# Editing a Minibinder Against a DUF1499 Protein

The target is a DUF1499 domain-containing protein from Bacillaceae.

Target sequence: MALSHVLVGIIKSFEETKENPKVPELKTRYYRKTRDKMIEIVQQTIKQKLPKWKLKKVDPERGEIVVSKGSSLMIITVFKMTGMQSAIDVYCSKDGFLGDFGTSYTNIQQFFKALHTEVQPEKGN

Starting minibinder: MTANQRLEAIADIAEKHYANNRHLIYVTRALYYRALDKVSDDDDDEEVVIEFLEKLIAAFKNHPFSKEARDELLAVLQ

Folding the sequences together gives this model.
Amino acid sequence: MALSHVLVGIIKSFEETKENPKVPELKTRYYRKTRDKMIEIVQQTIKQKLPKWKLKKVDPERGEIVVSKGSSLMIITVFKMTGMQSAIDVYCSKDGFLGDFGTSYTNIQQFFKALHTEVQPEKGN
Amino acid sequence: MTANQRLEAIADIAEKHYANNRHLIYVTRALYYRALDKVSDDDDDEEVVIEFLEKLIAAFKNHPFSKEARDELLAVLQ
């Protein structure tokens, strides 16, 4: 985790993954599973490993899984890549504070740590 | 239109006009889901819709809606 990214997390209320992030732990993750299989695995991971997160919505058409924990909301988006490959992006934000003191970053890391006990990513983390 | 339908329409308009800005799409989605939690069976849910739109405009202060987008949003409120 780069120091400047930690400081930005202190003053902002969100974090998100993308293809070329400044911090490698915020990269989009790729998996050798179909999109629908990955949606299933994500839901199983949340239920079994992240019980403090409550499931708000599963939108299979968007590939979107929405969970909340207190004032934090996490949107997990599963993309179809090629027939047997999928990708996951995660956005997390916290309502009610000027900054979240790194909570959204930590939430995303905890999600991927839990997910990766169930499935191995193809491209780095 | 119901409040739920208006919330969805507003979110869809924002996502369409900012399709190349993934961050703003996520911001829109997060605001939408938070607004959806506030919708009741009461016809007074117009306040929830207006609050959502106000928060969306505030979040987009550095990327203000084009005239076309504003016209589409106004049509949803009518």

Every structure and binding outcome here is a computer prediction, and none has been measured.

## Along the binder's second helix

Could R22Y/H23F boost the affinity of the starting design, our first template?

Result: No, predicted binding falls sharply.

In the template, binder Arg22 forms a salt bridge with target Asp89 and a hydrogen bond to the backbone of target Thr17, while binder His23 hydrogen bonds to target Glu16. The candidate has no reliable placement on the target. Losing the positive charge and the histidine's polar ring may both matter, but this pair cannot separate them.

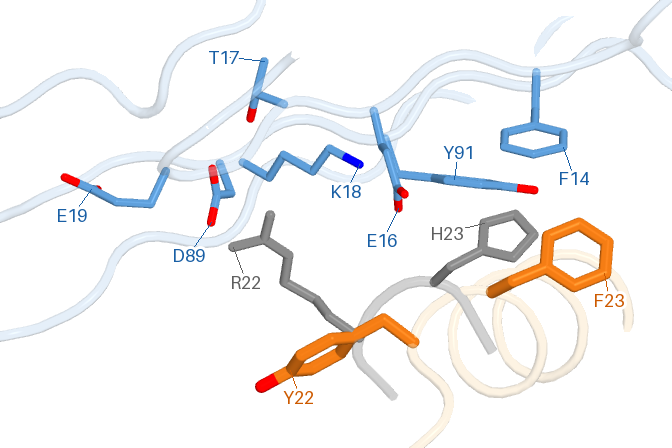
R22Y/H23F, with old side chains in gray, new ones in orange, and target residues including Glu16, Thr17 and Asp89 in blue. The close-ups each come from a single predicted structure, whose polar contacts are dashed; a bond that most other predictions lack is treated as absent in the text.

What does E15D/R22K/Y33I/R34Y do to affinity for the target?

Result: It greatly reduces the predicted affinity.

Binder Tyr33 normally hydrogen bonds to target Glu64, and binder Arg34 pairs with target Asp95 while hydrogen bonding to the target backbone at Ser71 and Ser93. Isoleucine has no hydroxyl to offer, and tyrosine lacks arginine's charge. The other two edits keep their charges but shorten the reach. No convincing complex emerges, so the blame cannot be assigned.

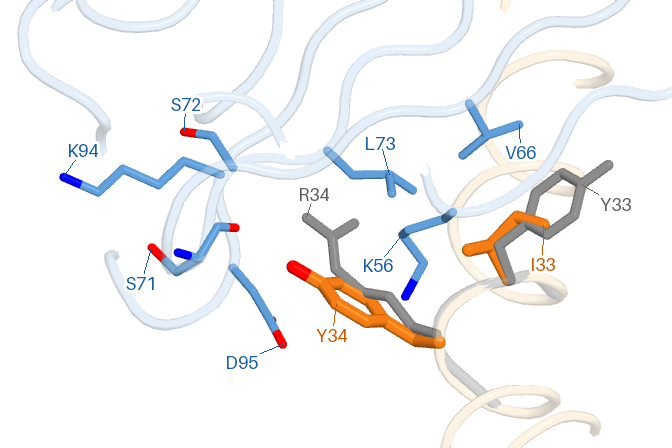
Y33I/R34Y laid onto the template's pose, near target Val66, Leu73 and Asp95.

If we introduce A30M/R34H, should we expect the binder to improve?

Result: No, expect a steep decline.

The binder's small Ala30 just grazes target Leu73, Ile75, Tyr91 and Ser93, so methionine may crowd that surface. Histidine, shorter than arginine and mostly neutral, is also unlikely to keep the salt bridge with target Asp95. Both explanations are inferences, since the candidate's docking is uncertain.

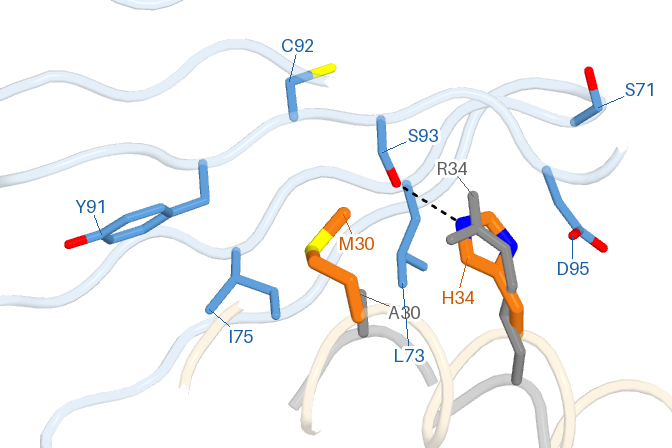
A30M/R34H beside target Leu73, Ile75, Tyr91 and Asp95.

Is the E15Q/R29A candidate a weaker or stronger partner for the target?

Result: Weaker, by prediction.

On the binder's first helix, Gln15 keeps a hydrogen bond to target Arg62 where glutamate made a salt bridge. On the second, Ala29 removes a positive charge close to target Arg62, but also gives up the salt bridge with target Glu64. Binder Tyr33 loses its hold on that glutamate too. These losses seem to outweigh any relief from repulsion.

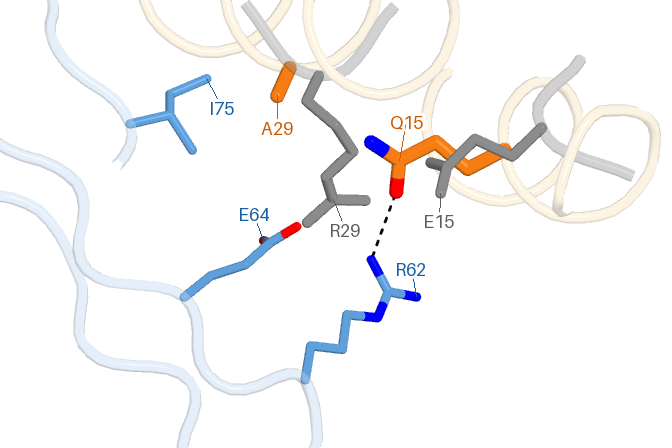
E15Q/R29A with target Arg62, Glu64 and Ile75.

## Across the target's strands, from Tyr91 to Lys56

Does Y26F/D37L leave the target bound more firmly than the template does?

Result: Yes, more firmly in the prediction, and this candidate becomes the template.

Binder Tyr26 rested against target Tyr91; Phe26 keeps that contact and also meets target Asp89. Binder Leu37 replaces a salt bridge to target Lys56 with simple packing, and binder Tyr33 now reaches target Ile75. A closer fit against the strands may explain the gain, though neither edit can claim it alone.

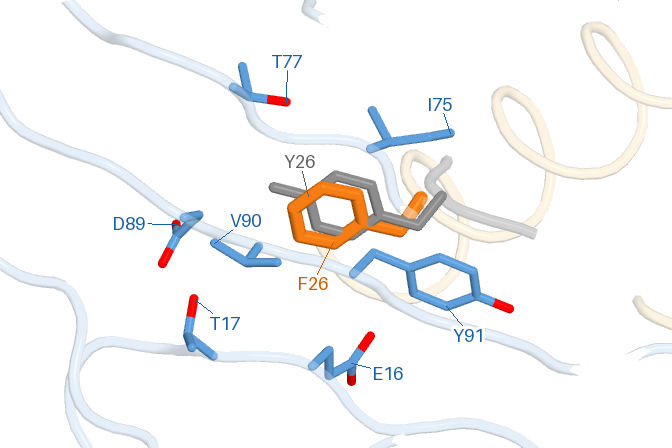
Y26F among target Thr77, Asp89, Val90 and Tyr91.

Consider F26N. Does it raise, lower or preserve binding?

Result: It raises predicted binding, so the template now carries Asn26 and Leu37.

Binder Asn26 still lies against target Tyr91 and trades the ring's contact with target Asp89 for a hydrogen bond to target Glu16. In this pose, a small amide apparently suits these partly polar surroundings. The gain comes even though binder Asp12 loses its salt bridge with target Arg62.

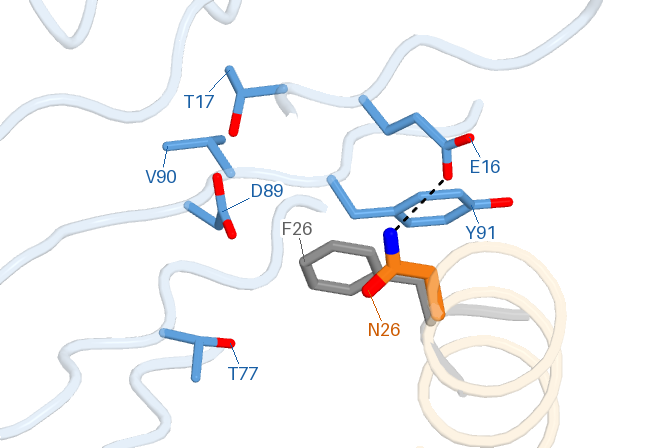
F26N near target Glu16, Asp89 and Tyr91.

Could Y33N boost the binder's affinity?

Result: No, it is expected to reduce binding.

Binder Tyr33 lies across target Lys57, Glu64, Val66 and Ile75, and hydrogen bonds to the glutamate. Asn33 reaches only the valine. This position probably needs tyrosine's length and broad ring, which a short polar side chain cannot supply.

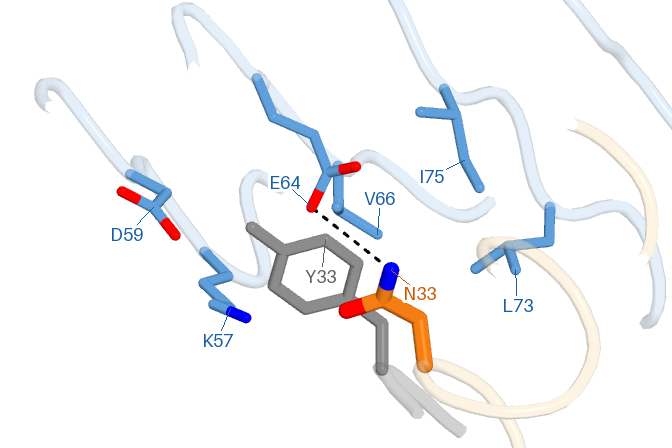
Y33N facing target Lys57, Glu64, Val66 and Ile75.

## Around target Leu73 and Asp95

What does R34I/L37D do to affinity?

Result: It reduces the computed affinity drastically.

Isoleucine cannot reproduce binder Arg34's hydrogen bonds to target Ser71 and Ser93, or its salt bridge with target Asp95. Binder Asp37 could in principle pair with target Lys56 again, but the candidate settles into no dependable binding position. This template seems to lean on the arginine as an anchor.

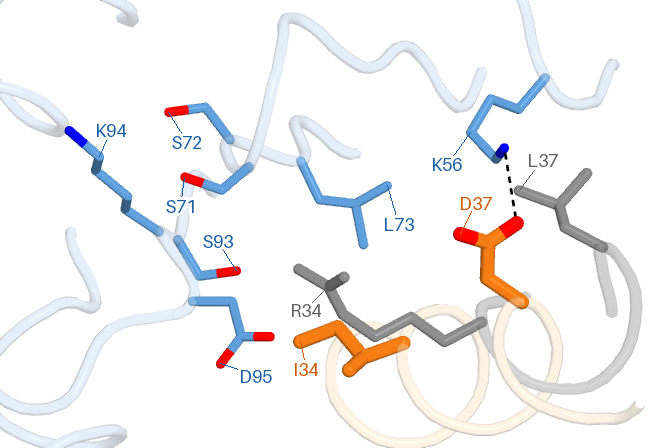
R34I/L37D with target Lys56, Leu73, Ser93 and Asp95.

If we introduce E15A/T28G/R34H/K38M, should we expect an improvement?

Result: No, expect a large decline.

The edits remove the binder charges that pair with target Arg62 and Asp95. Binder Thr28 and Lys38 have no lasting contact with the target here, although glycine at 28 could loosen the helix. The modelled complex is too uncertain to show which change matters most.

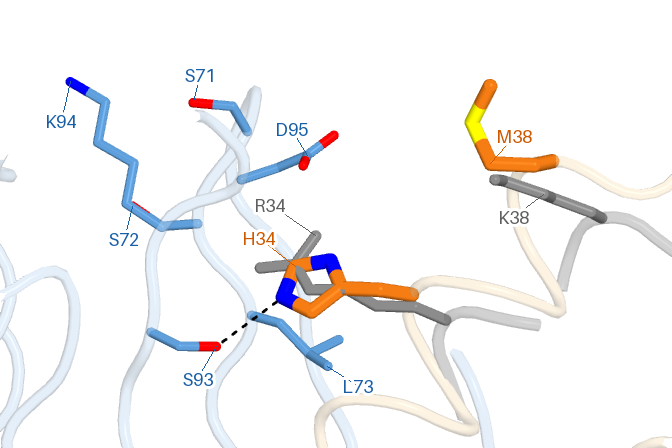
R34H/K38M near target Ser71, Ser93 and Asp95.

Is the N26F/R34I/L37D/I57L candidate a weaker or stronger partner?

Result: Stronger, the prediction says, and all four edits pass into the template.

The binder shifts on the target. Its Phe26 gives up asparagine's hydrogen bond to target Glu16 and spreads over target Thr77, Phe79, Asp89, Val90 and Tyr91. Its Ile34 exchanges arginine's polar network for packing against target Leu73, Ile75, Tyr91 and Ser93, a largely hydrophobic patch suited to a branched, nonpolar side chain. Binder Asp37 regains the salt bridge with target Lys56, and binder Arg22 now pairs with target Glu19.

Recall that R34I/L37D alone fared very poorly. The difference lies in N26F/I57L, and since binder Leu57, on the third helix, makes no steady target contact, the phenylalanine is the likelier cause, though it is not isolated. Phe26 and Ile34 plausibly support the new pose together.

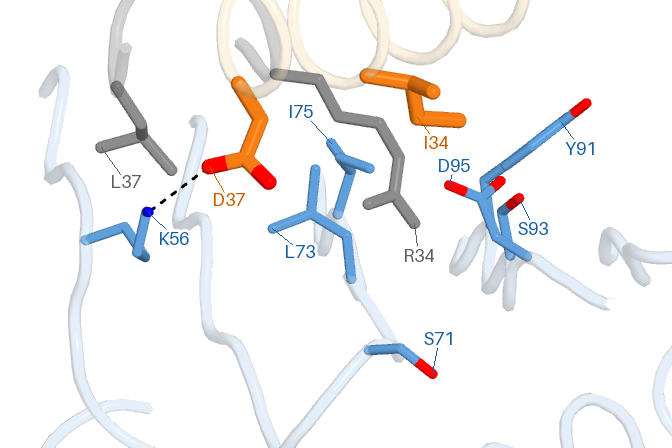
R34I/L37D against target Lys56, Leu73, Ile75 and Tyr91.

## The strand face and its charged rim

Does F26S/D37H hold the target more firmly than this new template does?

Result: No, far less firmly, as modelled.

Binder Ser26 only brushes target Phe79, abandoning the surface the ring covered. Binder His37 stays against target Leu73 but loses the salt bridge with target Lys56. Other links go as well, including binder Lys38's salt bridge with target Asp95, which suggests that the whole helix sits less securely.

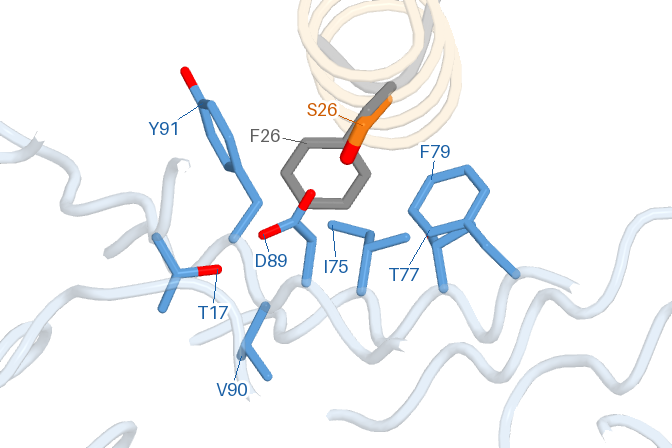
F26S over target Thr77, Phe79, Asp89 and Tyr91.

Consider E15D/R29P. Does it raise, lower or preserve binding?

Result: It lowers predicted binding severely.

Proline removes binder Arg29's salt bridge with target Glu64 and, lacking a backbone NH, probably disturbs the main binding helix. The shorter binder Asp15 may also struggle to reach target Arg62. There is no trustworthy bound structure against which to check either idea.

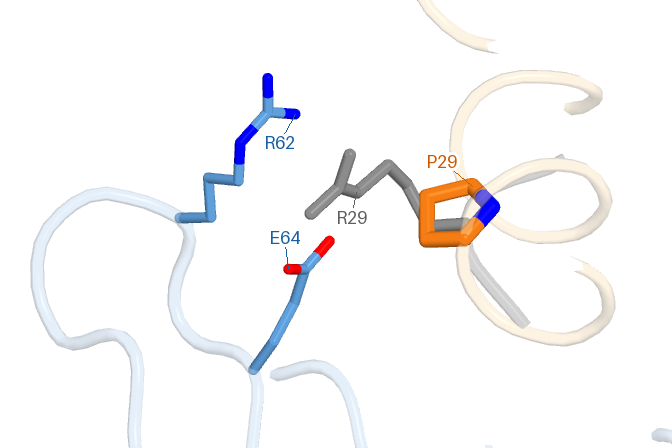
R29P laid onto the template's pose, beside target Arg62 and Glu64.

Could H23Y/A30M/Y33L/D37A boost affinity?

Result: No, binding is predicted to drop a long way.

Binder Ala30 now sits against target Ile75 and Tyr91, where methionine may again be too bulky. The other edits replace the binder's polar partners for target Glu16, Glu64 and Lys56. No clear binding mode is found, and any of these changes could contribute.

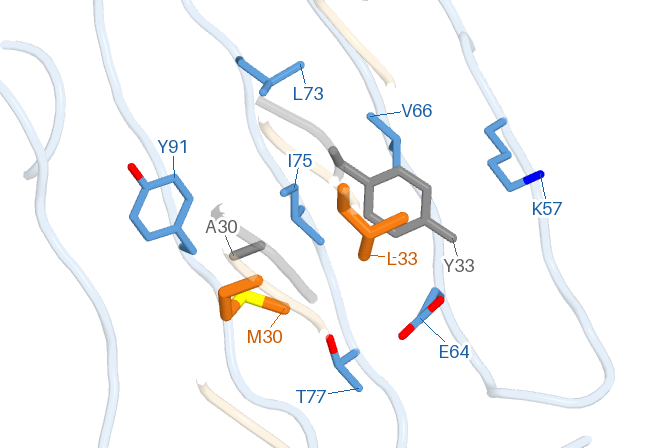
A30M/Y33L near target Glu64, Val66, Ile75 and Tyr91.

What does Q5E/A30E/L31N/I34R do to affinity?

Result: It reduces the predicted affinity.

Binder Arg34 rebuilds its network with target Ser71, Ser93 and Asp95, and binder Glu30 hydrogen bonds to target Tyr91 and Ser93, so a larger residue can fit there. Binder Glu5 and Asn31 make no lasting contact. However, the pose shifts, several starting contacts return, and binder Phe26 leaves target Phe79. The added polar bonds apparently fail to repay the lost packing, perhaps because burying charged groups means stripping away their water.

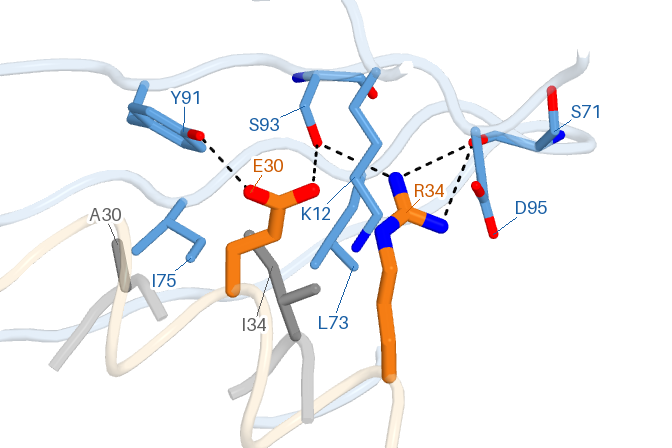
A30E/I34R with target Leu73, Tyr91, Ser93 and Asp95.

If we introduce E15A/F26N/K38E/D41E, should we expect the binder to improve?

Result: No, expect a major decline.

F26N helped earlier, but here binder Asn26 offers only a hydrogen bond to target Asp89 in place of the ring's broad packing. Binder Ala15 lets go of target Arg62, and the charge reversal at binder position 38 swaps target Asp95 for target Lys12 as its partner. Binder Glu41, in a loop, stays uninvolved. No edit is isolated, but the best residue at 26 seems to depend on the pose.

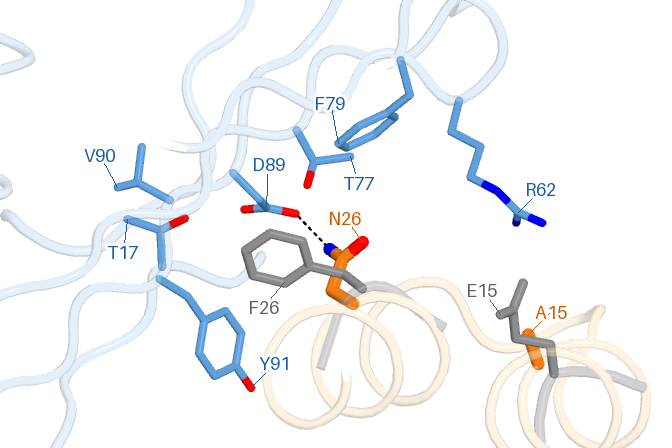
E15A/F26N with target Arg62, Phe79, Asp89 and Tyr91.

Is the E15Y candidate a weaker or stronger partner?

Result: Apparently neither; predicted binding is about level, and the template stays.

Binder Glu15's salt bridge with target Arg62 disappears, and the tyrosine finds no steady partner. That bridge probably contributes little, as is common for charge pairs exposed to water. This also hints that position 15 was not the main problem in the earlier combinations.

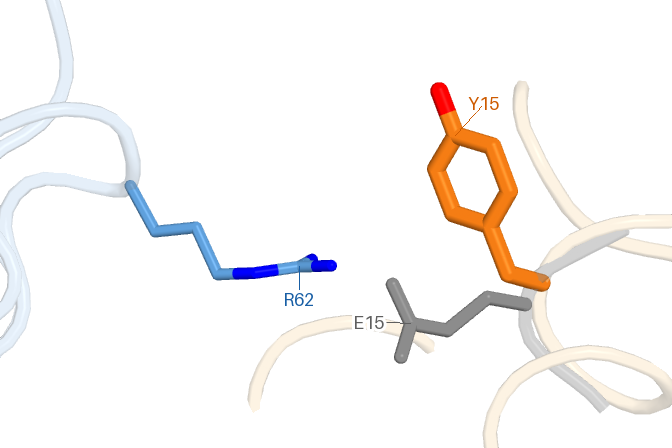
E15Y and target Arg62.

Does F26H leave the target bound more firmly than the template does?

Result: No, less firmly, according to the prediction.

Binder His26 still touches target Thr77, Phe79, Asp89 and Val90, and adds a hydrogen bond to the threonine. It loses target Tyr91, however, and binder His23 loses its bond to target Glu16. New contacts appear between binder Ile50, Glu54 and Lys55 and the target's N-terminal segment, for no obvious local reason. In this pose, a smaller, more polar ring seems an incomplete substitute for phenylalanine.

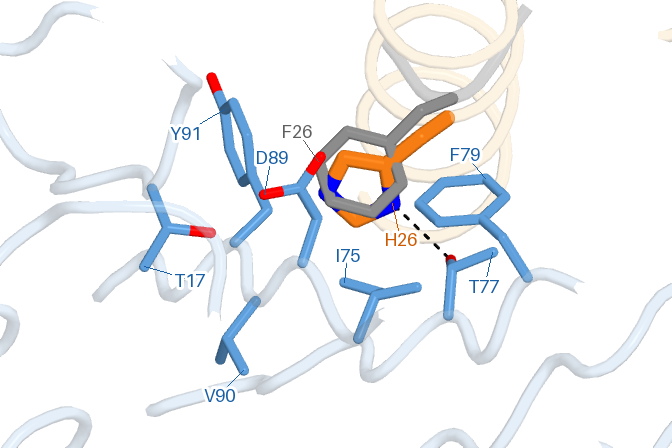
F26H among target Thr77, Phe79, Val90 and Tyr91.

## The whole interface

The best design is the template produced by N26F/R34I/L37D/I57L. It differs from the start only by Y26F/R34I/I57L and is predicted to bind far better.

Its sequence: MTANQRLEAIADIAEKHYANNRHLIFVTRALYYIALDKVSDDDDDEEVVIEFLEKLLAAFKNHPFSKEARDELLAVLQ

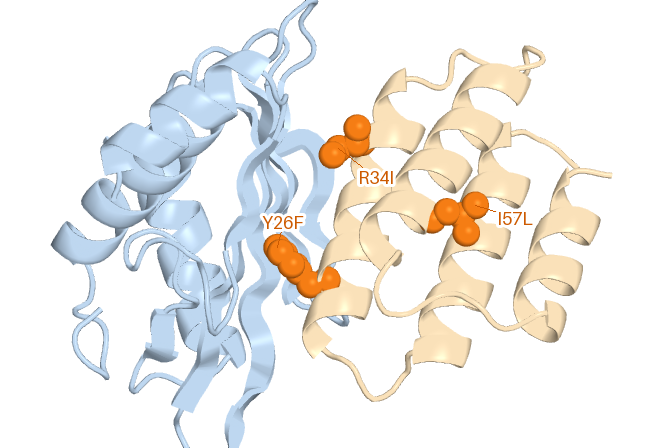
The final complex, with the target in pale blue, the binder in pale orange and side chains that differ from the start as orange spheres.

The predictions favor an unbroken helix laying nonpolar side chains across the target's strands. Binder Phe26 covers the patch around target Phe79 and Tyr91, small Ala30 fits against target Ile75 and Tyr91, and Ile34 meets target Leu73 and Ile75. Binder Tyr33 supplies both a broad ring and a hydrogen bond to target Glu64. Positions 26 and 34 are best chosen together: asparagine is favored at 26 alongside Arg34, but phenylalanine alongside Ile34.

Around this center, the favored design matches polar partners: binder Arg22 with target Glu19, binder His23 with target Glu16, binder Arg29 with target Glu64, binder Asp37 with target Lys56, and binder Lys38 with target Asp95. Their individual worth is uncertain, because they changed only in combinations, while binder Glu15 appears dispensable.

The predictions argue against shortening binder Tyr33 or placing a small or polar residue at 26 once Ile34 is present. More tentatively, they discourage bulk at 30, proline or glycine within the binding helix, and removing several polar partners at once.